# Mutations in a minibinder against a Lachnospiraceae chloramphenicol resistance protein

The site on this chloramphenicol resistance protein from Lachnospiraceae poses a mixed chemical problem. Its strands present aromatic and aliphatic side chains flanked by charges, while a nearby helix end and loop expose polar side chains and backbone groups. A binder must cover the nonpolar surface while replacing the hydrogen bonds that any buried polar groups lose with water.

Target sequence, possibly one domain of the protein: MAQEKTILESIREYLTTCPVFSGSVIHKDYLPDGEGYSVNTAKGEPVYKKYADGKVLKQYWFTVTMKALDTEDASRTVDGIGNCQYLEEWLEKQSQDGSLPVMEGVTPVRIDTVKSGYLDSREAGYVKYLMECRMVYLDNR

Starting binder, 67 residues with two helices: EEESFLDFVIEQGETAIERIESIIEEEEDEDEALEKIDRQIKQYLEILEIFYKHIIKLKKKKKKKKN

The predicted pose of the binder on its target:
Amino acid sequence: MAQEKTILESIREYLTTCPVFSGSVIHKDYLPDGEGYSVNTAKGEPVYKKYADGKVLKQYWFTVTMKALDTEDASRTVDGIGNCQYLEEWLEKQSQDGSLPVMEGVTPVRIDTVKSGYLDSREAGYVKYLMECRMVYLDNR
Amino acid sequence: EEESFLDFVIEQGETAIERIESIIEEEEDEDEALEKIDRQIKQYLEILEIFYKHIIKLKKKKKKKKN
């Protein structure tokens, strides 16, 4: 029996191909204790543009969270901002190369980093970096 | 003036051509270049199919209103 993938799951699978994650698990709307990654649903207007003839170009808002150990020892720390910059540049190159998430009934046009990675919070020995993204797409479903 | 969906389709075609030109000039690995070009072409073909279906819907609406 066929199971439909959500847009978020398709994006999660797509992100796993980025070297910055190095084969680590990317969670959906969940972040484990310790170091980890998640891709999360985000609030936002679902319509990107409505054309004069009634066709609609949609957008899907999501965030990427990177949680890393908070230490002053540079040899033991992950360059959180550098990893965010890597992902942002990777997403841009993937869009330019036509390498976008694949799912039925949805034709992605591009993925934008709307807010470059920033320190979101610091707690319990960890720092959390957040990137705010959106995928512009045509919906054929 | 107001943009039509055709304007979007044209813009996407221009973008695809520019990207293909860059791939031809910059990508040294022939297999990788062909793979990237194939993805650009396939993406644009999907957009054209969506446009075609949209035009069919518009013609049906115009015919229905005329009657």

All structures and effects described here are predicted by a model, and none has been checked by experiment. Each design is built on, and compared with, the best so far, called the working design.

## p.Glu30Pro

With p.Glu30Pro, predicted binding is essentially unchanged. Neither side chain at this position in the binder's second helix makes a lasting target contact, which may explain why even proline is tolerated. The starting binder remains the working design.

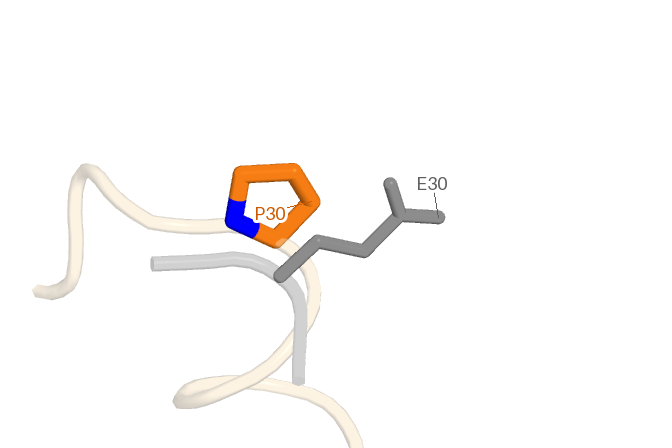
The p.Glu30Pro site has no target residue near enough to draw; close-ups show old side chains in gray, new ones in orange and target residues in blue. The close-ups each come from a single predicted structure, whose polar contacts are dashed; only those that persist from model to model count as bonds in the text.

## p.Glu3Leu and p.Phe5Trp

Combining p.Glu3Leu with p.Phe5Trp makes predicted binding much weaker. In the binder's N-terminal loop, Leu3 keeps its contacts with target Tyr51 and Ala52 but cannot form glutamate's salt bridge to target Lys49. In the first helix, Trp5 lies against target Tyr51, Lys55 and Leu138, as phenylalanine does. Lost charge pairing or added bulk could be responsible, and the pair is discarded.

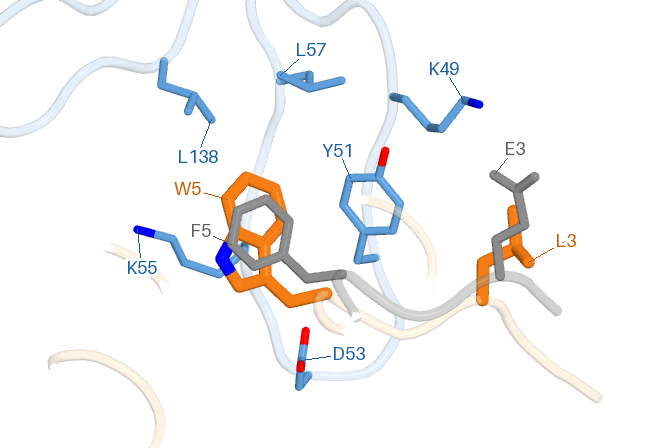
Mutations p.Phe5Trp and p.Glu3Leu, with target Lys49, Tyr51, Lys55 and Leu138.

## p.Ser4Thr and p.Ile50Val

Computed binding goes up with p.Ser4Thr and p.Ile50Val. Binder Thr4, in the loop, grazes target Tyr51 and Asp53 as serine does, and now Ala52 too. The smaller Val50, in the second helix, preserves isoleucine's contacts with target Leu138 and Asn140. These contacts do not explain the gain or assign it to either mutation. Both enter the working design.

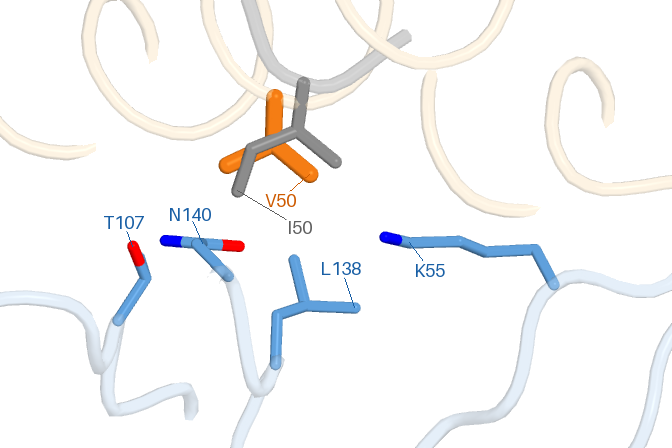
Mutation p.Ile50Val, with target Lys55, Thr107, Leu138 and Asn140.

## p.Glu2Arg and p.Phe5His

The pair p.Glu2Arg and p.Phe5His is expected to reduce affinity sharply. Binder Arg2 only brushes target Ala52, against which glutamate rests. His5 retains the backbone hydrogen bond to target Asp53 and contact with Lys55, but loses Tyr51 and Leu138. A smaller, polar ring probably covers this nonpolar patch poorly, although Arg2 may contribute. Neither mutation is kept.

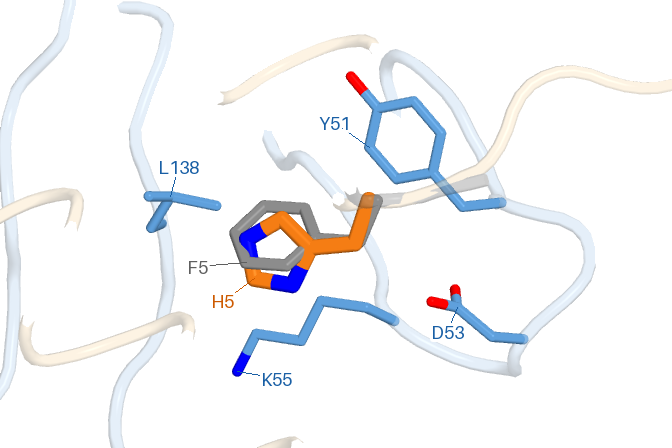
Mutation p.Phe5His, with target Tyr51, Asp53, Lys55 and Leu138.

## p.Arg19Ser and p.His54Glu

A design carrying p.Arg19Ser and p.His54Glu is far less likely to bind, by the model. In the first helix, Ser19 replaces arginine's packing against target Gln96 with a hydrogen bond to that residue's backbone. In the second, Glu54 gains a salt bridge to target Lys55 but loses histidine's hydrogen bond and packing with Asp53. Placing a carboxylate near that aspartate may cost more than the bridge returns. The pair is dropped.

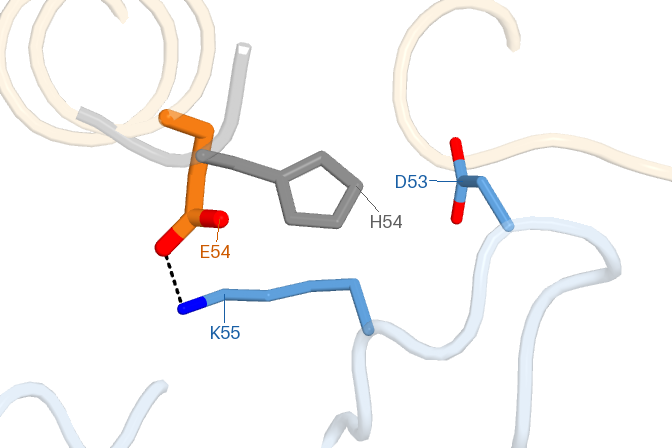
Mutation p.His54Glu, with target Asp53 and Lys55.

## p.Arg19Lys

The single mutation p.Arg19Lys leaves computed binding about level. Lysine preserves the positive charge and the contact with target Gln96, and adds a hydrogen bond to the backbone of target Ser95. That bond brings no evident benefit, so the working design retains Arg19.

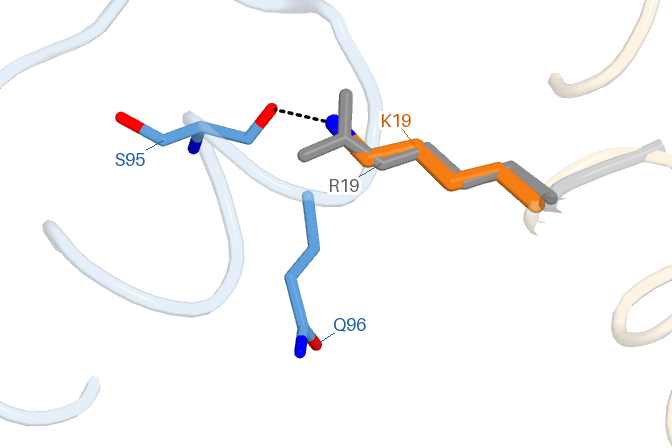
Mutation p.Arg19Lys, with target Ser95 and Gln96.

## p.Phe5Trp and p.Leu58Phe

With p.Phe5Trp and p.Leu58Phe, computed binding goes down steeply. Binder Trp5 again keeps phenylalanine's partners, while Phe58, in the second helix, loses leucine's marginal contact with target Asp53. Hydrogen bonds from binder Glu46 to target Thr107 and from binder His54 to target Asp53 also disappear. The larger rings may shift the second helix, and neither is adopted.

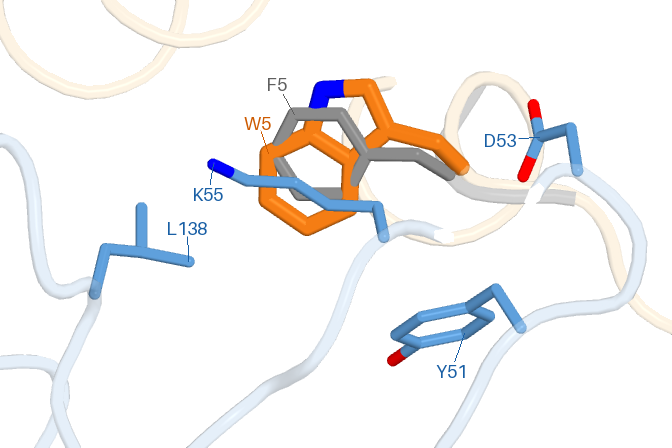
Mutation p.Phe5Trp, with target Tyr51, Asp53, Lys55 and Leu138.

## p.His54Gln

Predicted binding is weaker with p.His54Gln. Histidine hydrogen-bonds to target Asp53 and rests against both Asp53 and Lys55, whereas glutamine only skims them. Since this neutral replacement also loses ground, the imidazole's own fit appears to matter, beyond any repulsion introduced by glutamate. His54 stays in the binder.

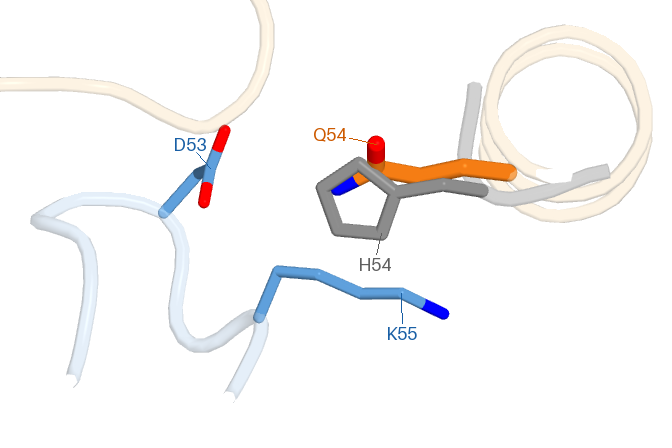
Mutation p.His54Gln, with target Asp53 and Lys55.

## p.Glu3Asn and p.Phe8Asn

Together, p.Glu3Asn and p.Phe8Asn greatly reduce predicted binding. The model cannot place this binder reliably, so its new contacts are unknown. The mutations remove the charge that pairs with target Lys49 and a first-helix ring that covers target Tyr51, Leu57 and Val109. Asparagine is plausibly too small and polar for that surface, but the effects cannot be separated. Neither is carried forward.

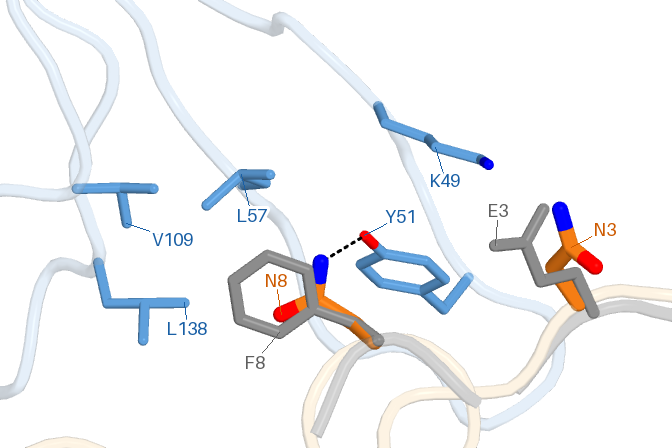
Mutations p.Glu3Asn and p.Phe8Asn, with target Lys49, Tyr51, Leu57 and Val109.

## p.Glu3Leu and p.Arg19Tyr

Affinity is expected to stay about the same with p.Glu3Leu and p.Arg19Tyr. Binder Leu3 again forfeits the salt bridge to target Lys49. Tyr19 keeps contact with target Gln96 and adds packing and a hydrogen bond to Asp97. Unless these changes offset each other, the bridge is dispensable, which points toward Trp5 as the cause of the earlier loss with Leu3. The working design stands.

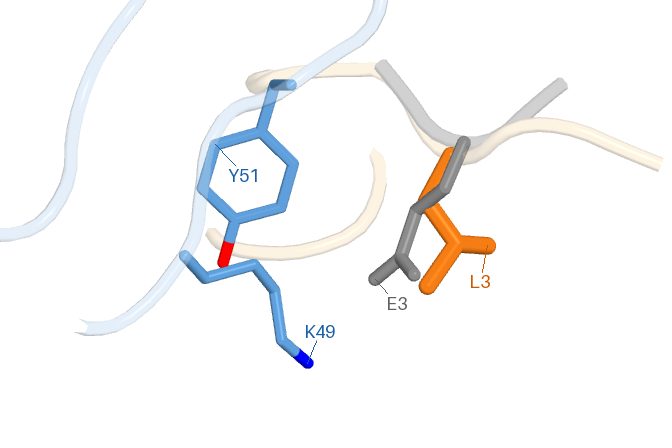
Mutation p.Glu3Leu, with target Lys49 and Tyr51.

## p.Arg39Glu

The charge reversal p.Arg39Glu has little effect on predicted binding. From the second helix, arginine hydrogen-bonds to target Ser99 and the backbone of Asp97, while glutamate makes no persistent contact. Binder Arg19 moves from target Gln96 to Asp97 and Gly98, which may compensate, or the lost bonds may simply contribute little. The mutation is not retained.

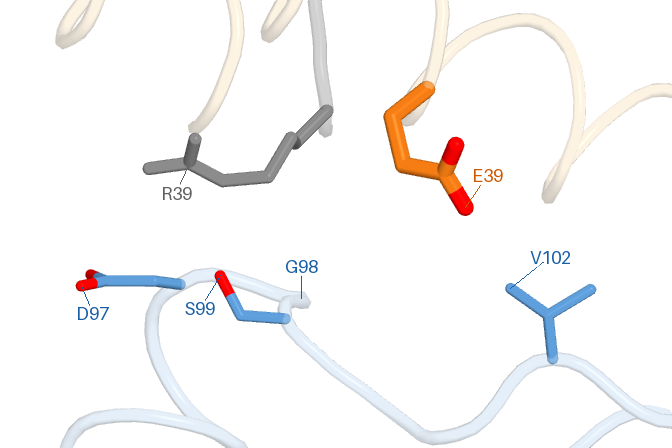
Mutation p.Arg39Glu, with target Asp97, Gly98, Ser99 and Val102.

## p.Phe5Trp and p.Glu46Leu

Predicted binding is greatly reduced by p.Phe5Trp with p.Glu46Leu. Binder Leu46, in the second helix, still touches target Thr107 but cannot supply glutamate's hydrogen bond. Trp5 keeps the usual partners, yet now features in large losses alongside three different mutations. This suggests a poor fit for the indole, although it is never tested alone. Both mutations are set aside.

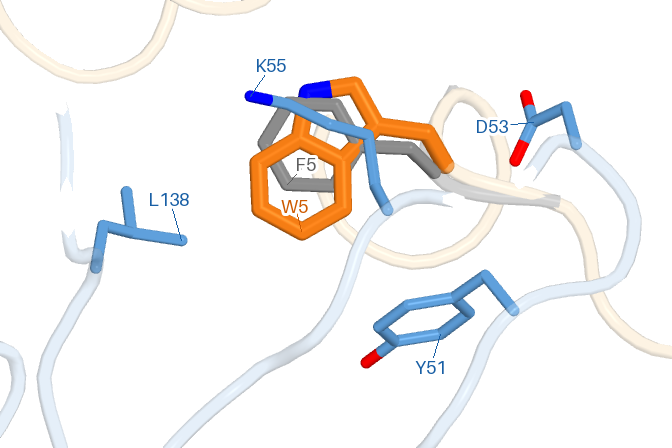
Mutation p.Phe5Trp, with target Tyr51, Asp53, Lys55 and Leu138.

## p.Phe8Leu

On its own, p.Phe8Leu is expected to reduce affinity. Leucine still meets target Tyr51 and Leu57 but no longer reaches Val109, and binder Phe5 loses its contact with target Tyr51. Hydrophobicity alone thus seems insufficient: the broader ring may both span the patch and position its neighbour. The binder keeps Phe8.

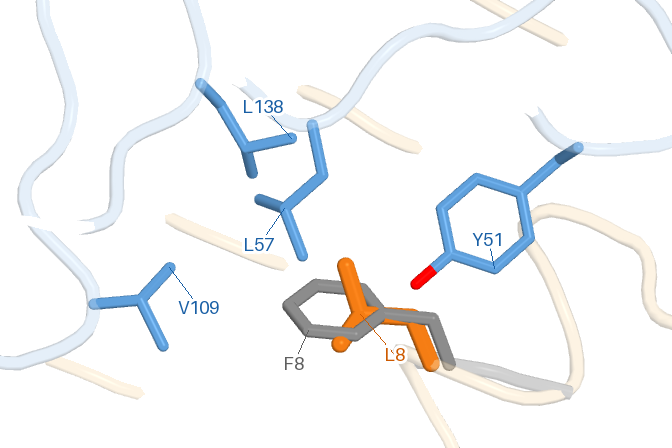
Mutation p.Phe8Leu, with target Tyr51, Leu57, Val109 and Leu138.

## p.Thr15Ile and p.Gln43Asn

With p.Thr15Ile and p.Gln43Asn, predicted binding is stronger. Position 15, in the binder's first helix, has no sustained target contact before or after. In the second helix, the shorter Asn43 hydrogen-bonds to the backbone of target Gly98 instead of Val109, and binder Lys36 regains a starting contact with target Asp97. The gain could reflect better polar geometry or an effect of Ile15 within the binder. Both join the working design.

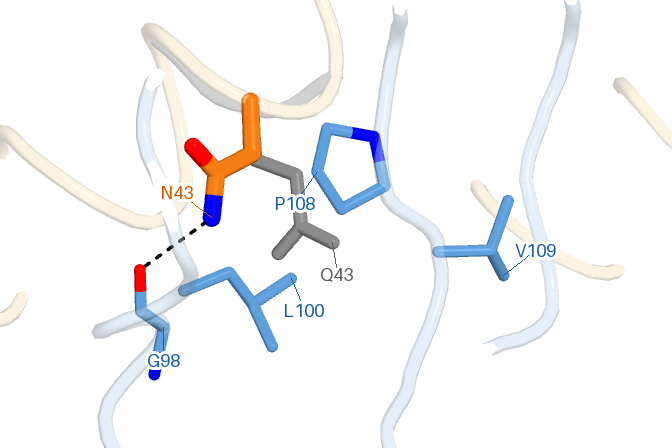
Mutation p.Gln43Asn, with target Gly98, Leu100, Pro108 and Val109.

## p.Phe5Val and p.Ile47Glu

Computed binding falls a long way with p.Phe5Val and p.Ile47Glu. Binder Val5 makes only glancing contact with target Tyr51, Asp53 and Lys55, and binder Phe8 loses target Val109. In the second helix, Glu47 presses against target Leu138, which isoleucine only grazes. An underfilled patch and a charge beside a nonpolar side chain are both plausible penalties. The pair is discarded.

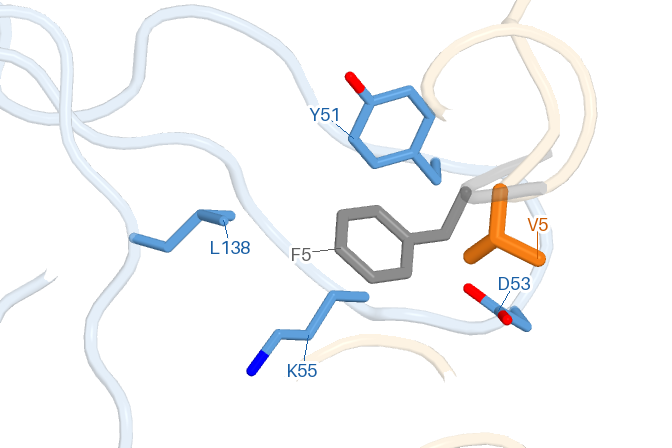
Mutation p.Phe5Val, with target Tyr51, Asp53, Lys55 and Leu138.

## p.Gln40His

Mutation p.Gln40His is expected to enhance affinity. In the second helix, histidine preserves glutamine's hydrogen bond to the backbone of target Gln96, adds one to the backbone of Gly98, and lies against Asp97 and Gly98. Binder Arg19 also gains a hydrogen bond to target Ser95. A flat, polar ring seems well suited to this exposed backbone, and His40 enters the working design.

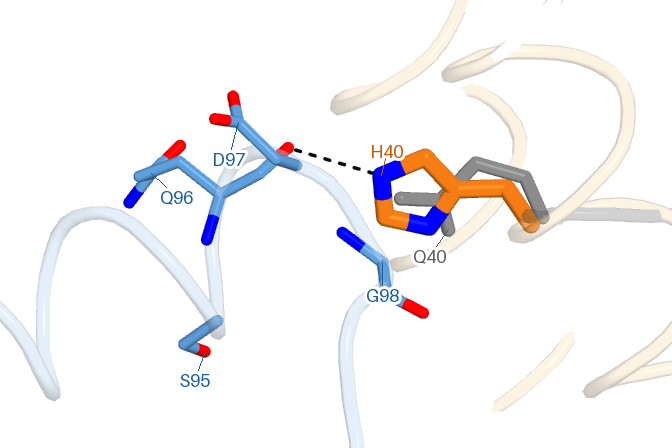
Mutation p.Gln40His, with target Ser95, Gln96, Asp97 and Gly98.

## p.Glu2Val and p.Phe5Glu

The model makes binding much less likely with p.Glu2Val and p.Phe5Glu. Binder Val2 loosens the contact with target Ala52. Glu5 only skims target Tyr51 and Lys55, losing Leu138 and the backbone hydrogen bond to Asp53, and binder His54 loses its bond to that aspartate too. A carboxylate probably substitutes poorly for the ring, though Val2 may share the cost. Neither mutation is kept.

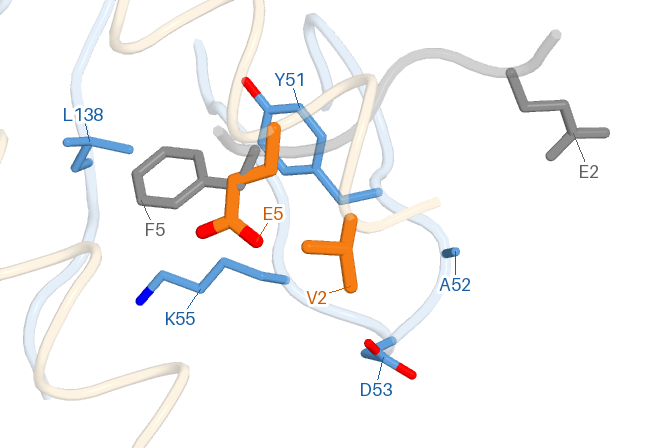
Mutations p.Phe5Glu and p.Glu2Val, with target Tyr51, Ala52, Asp53, Lys55 and Leu138.

## p.Arg39Asn

For p.Arg39Asn, predicted binding is effectively unchanged. Asparagine reproduces arginine's hydrogen bonds to target Ser99 and the Asp97 backbone, along with its contact with Gly98. Taken with the glutamate result, this suggests that binder position 39 needs no positive charge. Arg39 remains.

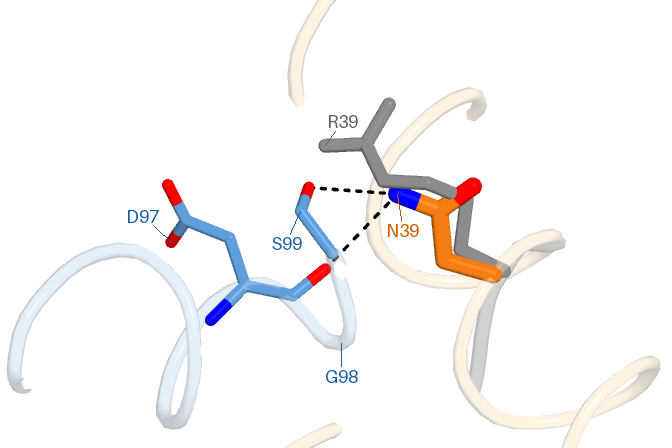
Mutation p.Arg39Asn, with target Asp97, Gly98 and Ser99.

## The resulting design

The best design overall carries p.Ser4Thr, p.Thr15Ile, p.Gln40His, p.Gln43Asn and p.Ile50Val. Its predicted binding is much stronger than that of the starting binder, and its interface is modelled with confidence.

Final sequence: EEETFLDFVIEQGEIAIERIESIIEEEEDEDEALEKIDRHIKNYLEILEVFYKHIIKLKKKKKKKKN

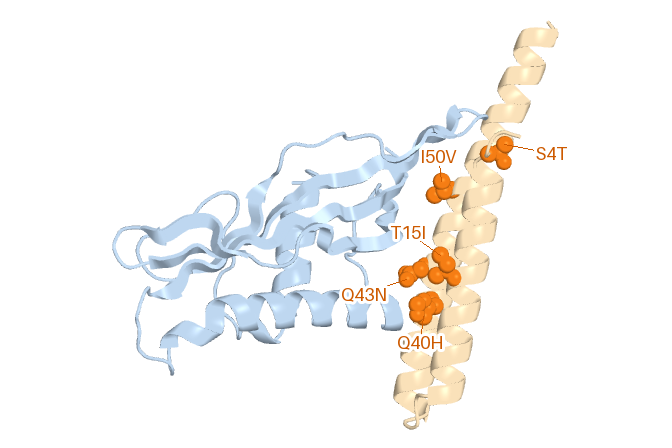
The final complex, with the target in pale blue, the binder in pale orange and side chains that differ from the start as orange spheres.

## What the predictions favor

On the target's strands, the predictions favor phenylalanine at binder positions 5 and 8, covering target Tyr51, Leu57, Val109 and Leu138. Every design that replaces Phe5 fares much worse, whether the substitute is larger, smaller or polar, although each carries a second mutation. Even leucine falls short at position 8. Nearby, histidine is preferred at binder position 54, against target Asp53 and Lys55.

Along target residues 95 to 99, the predictions favor compact polar side chains that bond to the backbone. Binder His40 has the clearest support, while Asn43 is favored together with Ile15. Beside target Leu138, binder Val50 is likewise supported only in combination with Thr4.

Binder positions 19, 30 and 39 tolerate some substitutions, so a visible contact does not always signal an important one. The changes to avoid are resizing either phenylalanine, introducing polar or charged groups against the nonpolar patch, and trading the His54 ring for a flexible amide or acid, even one that offers a salt bridge.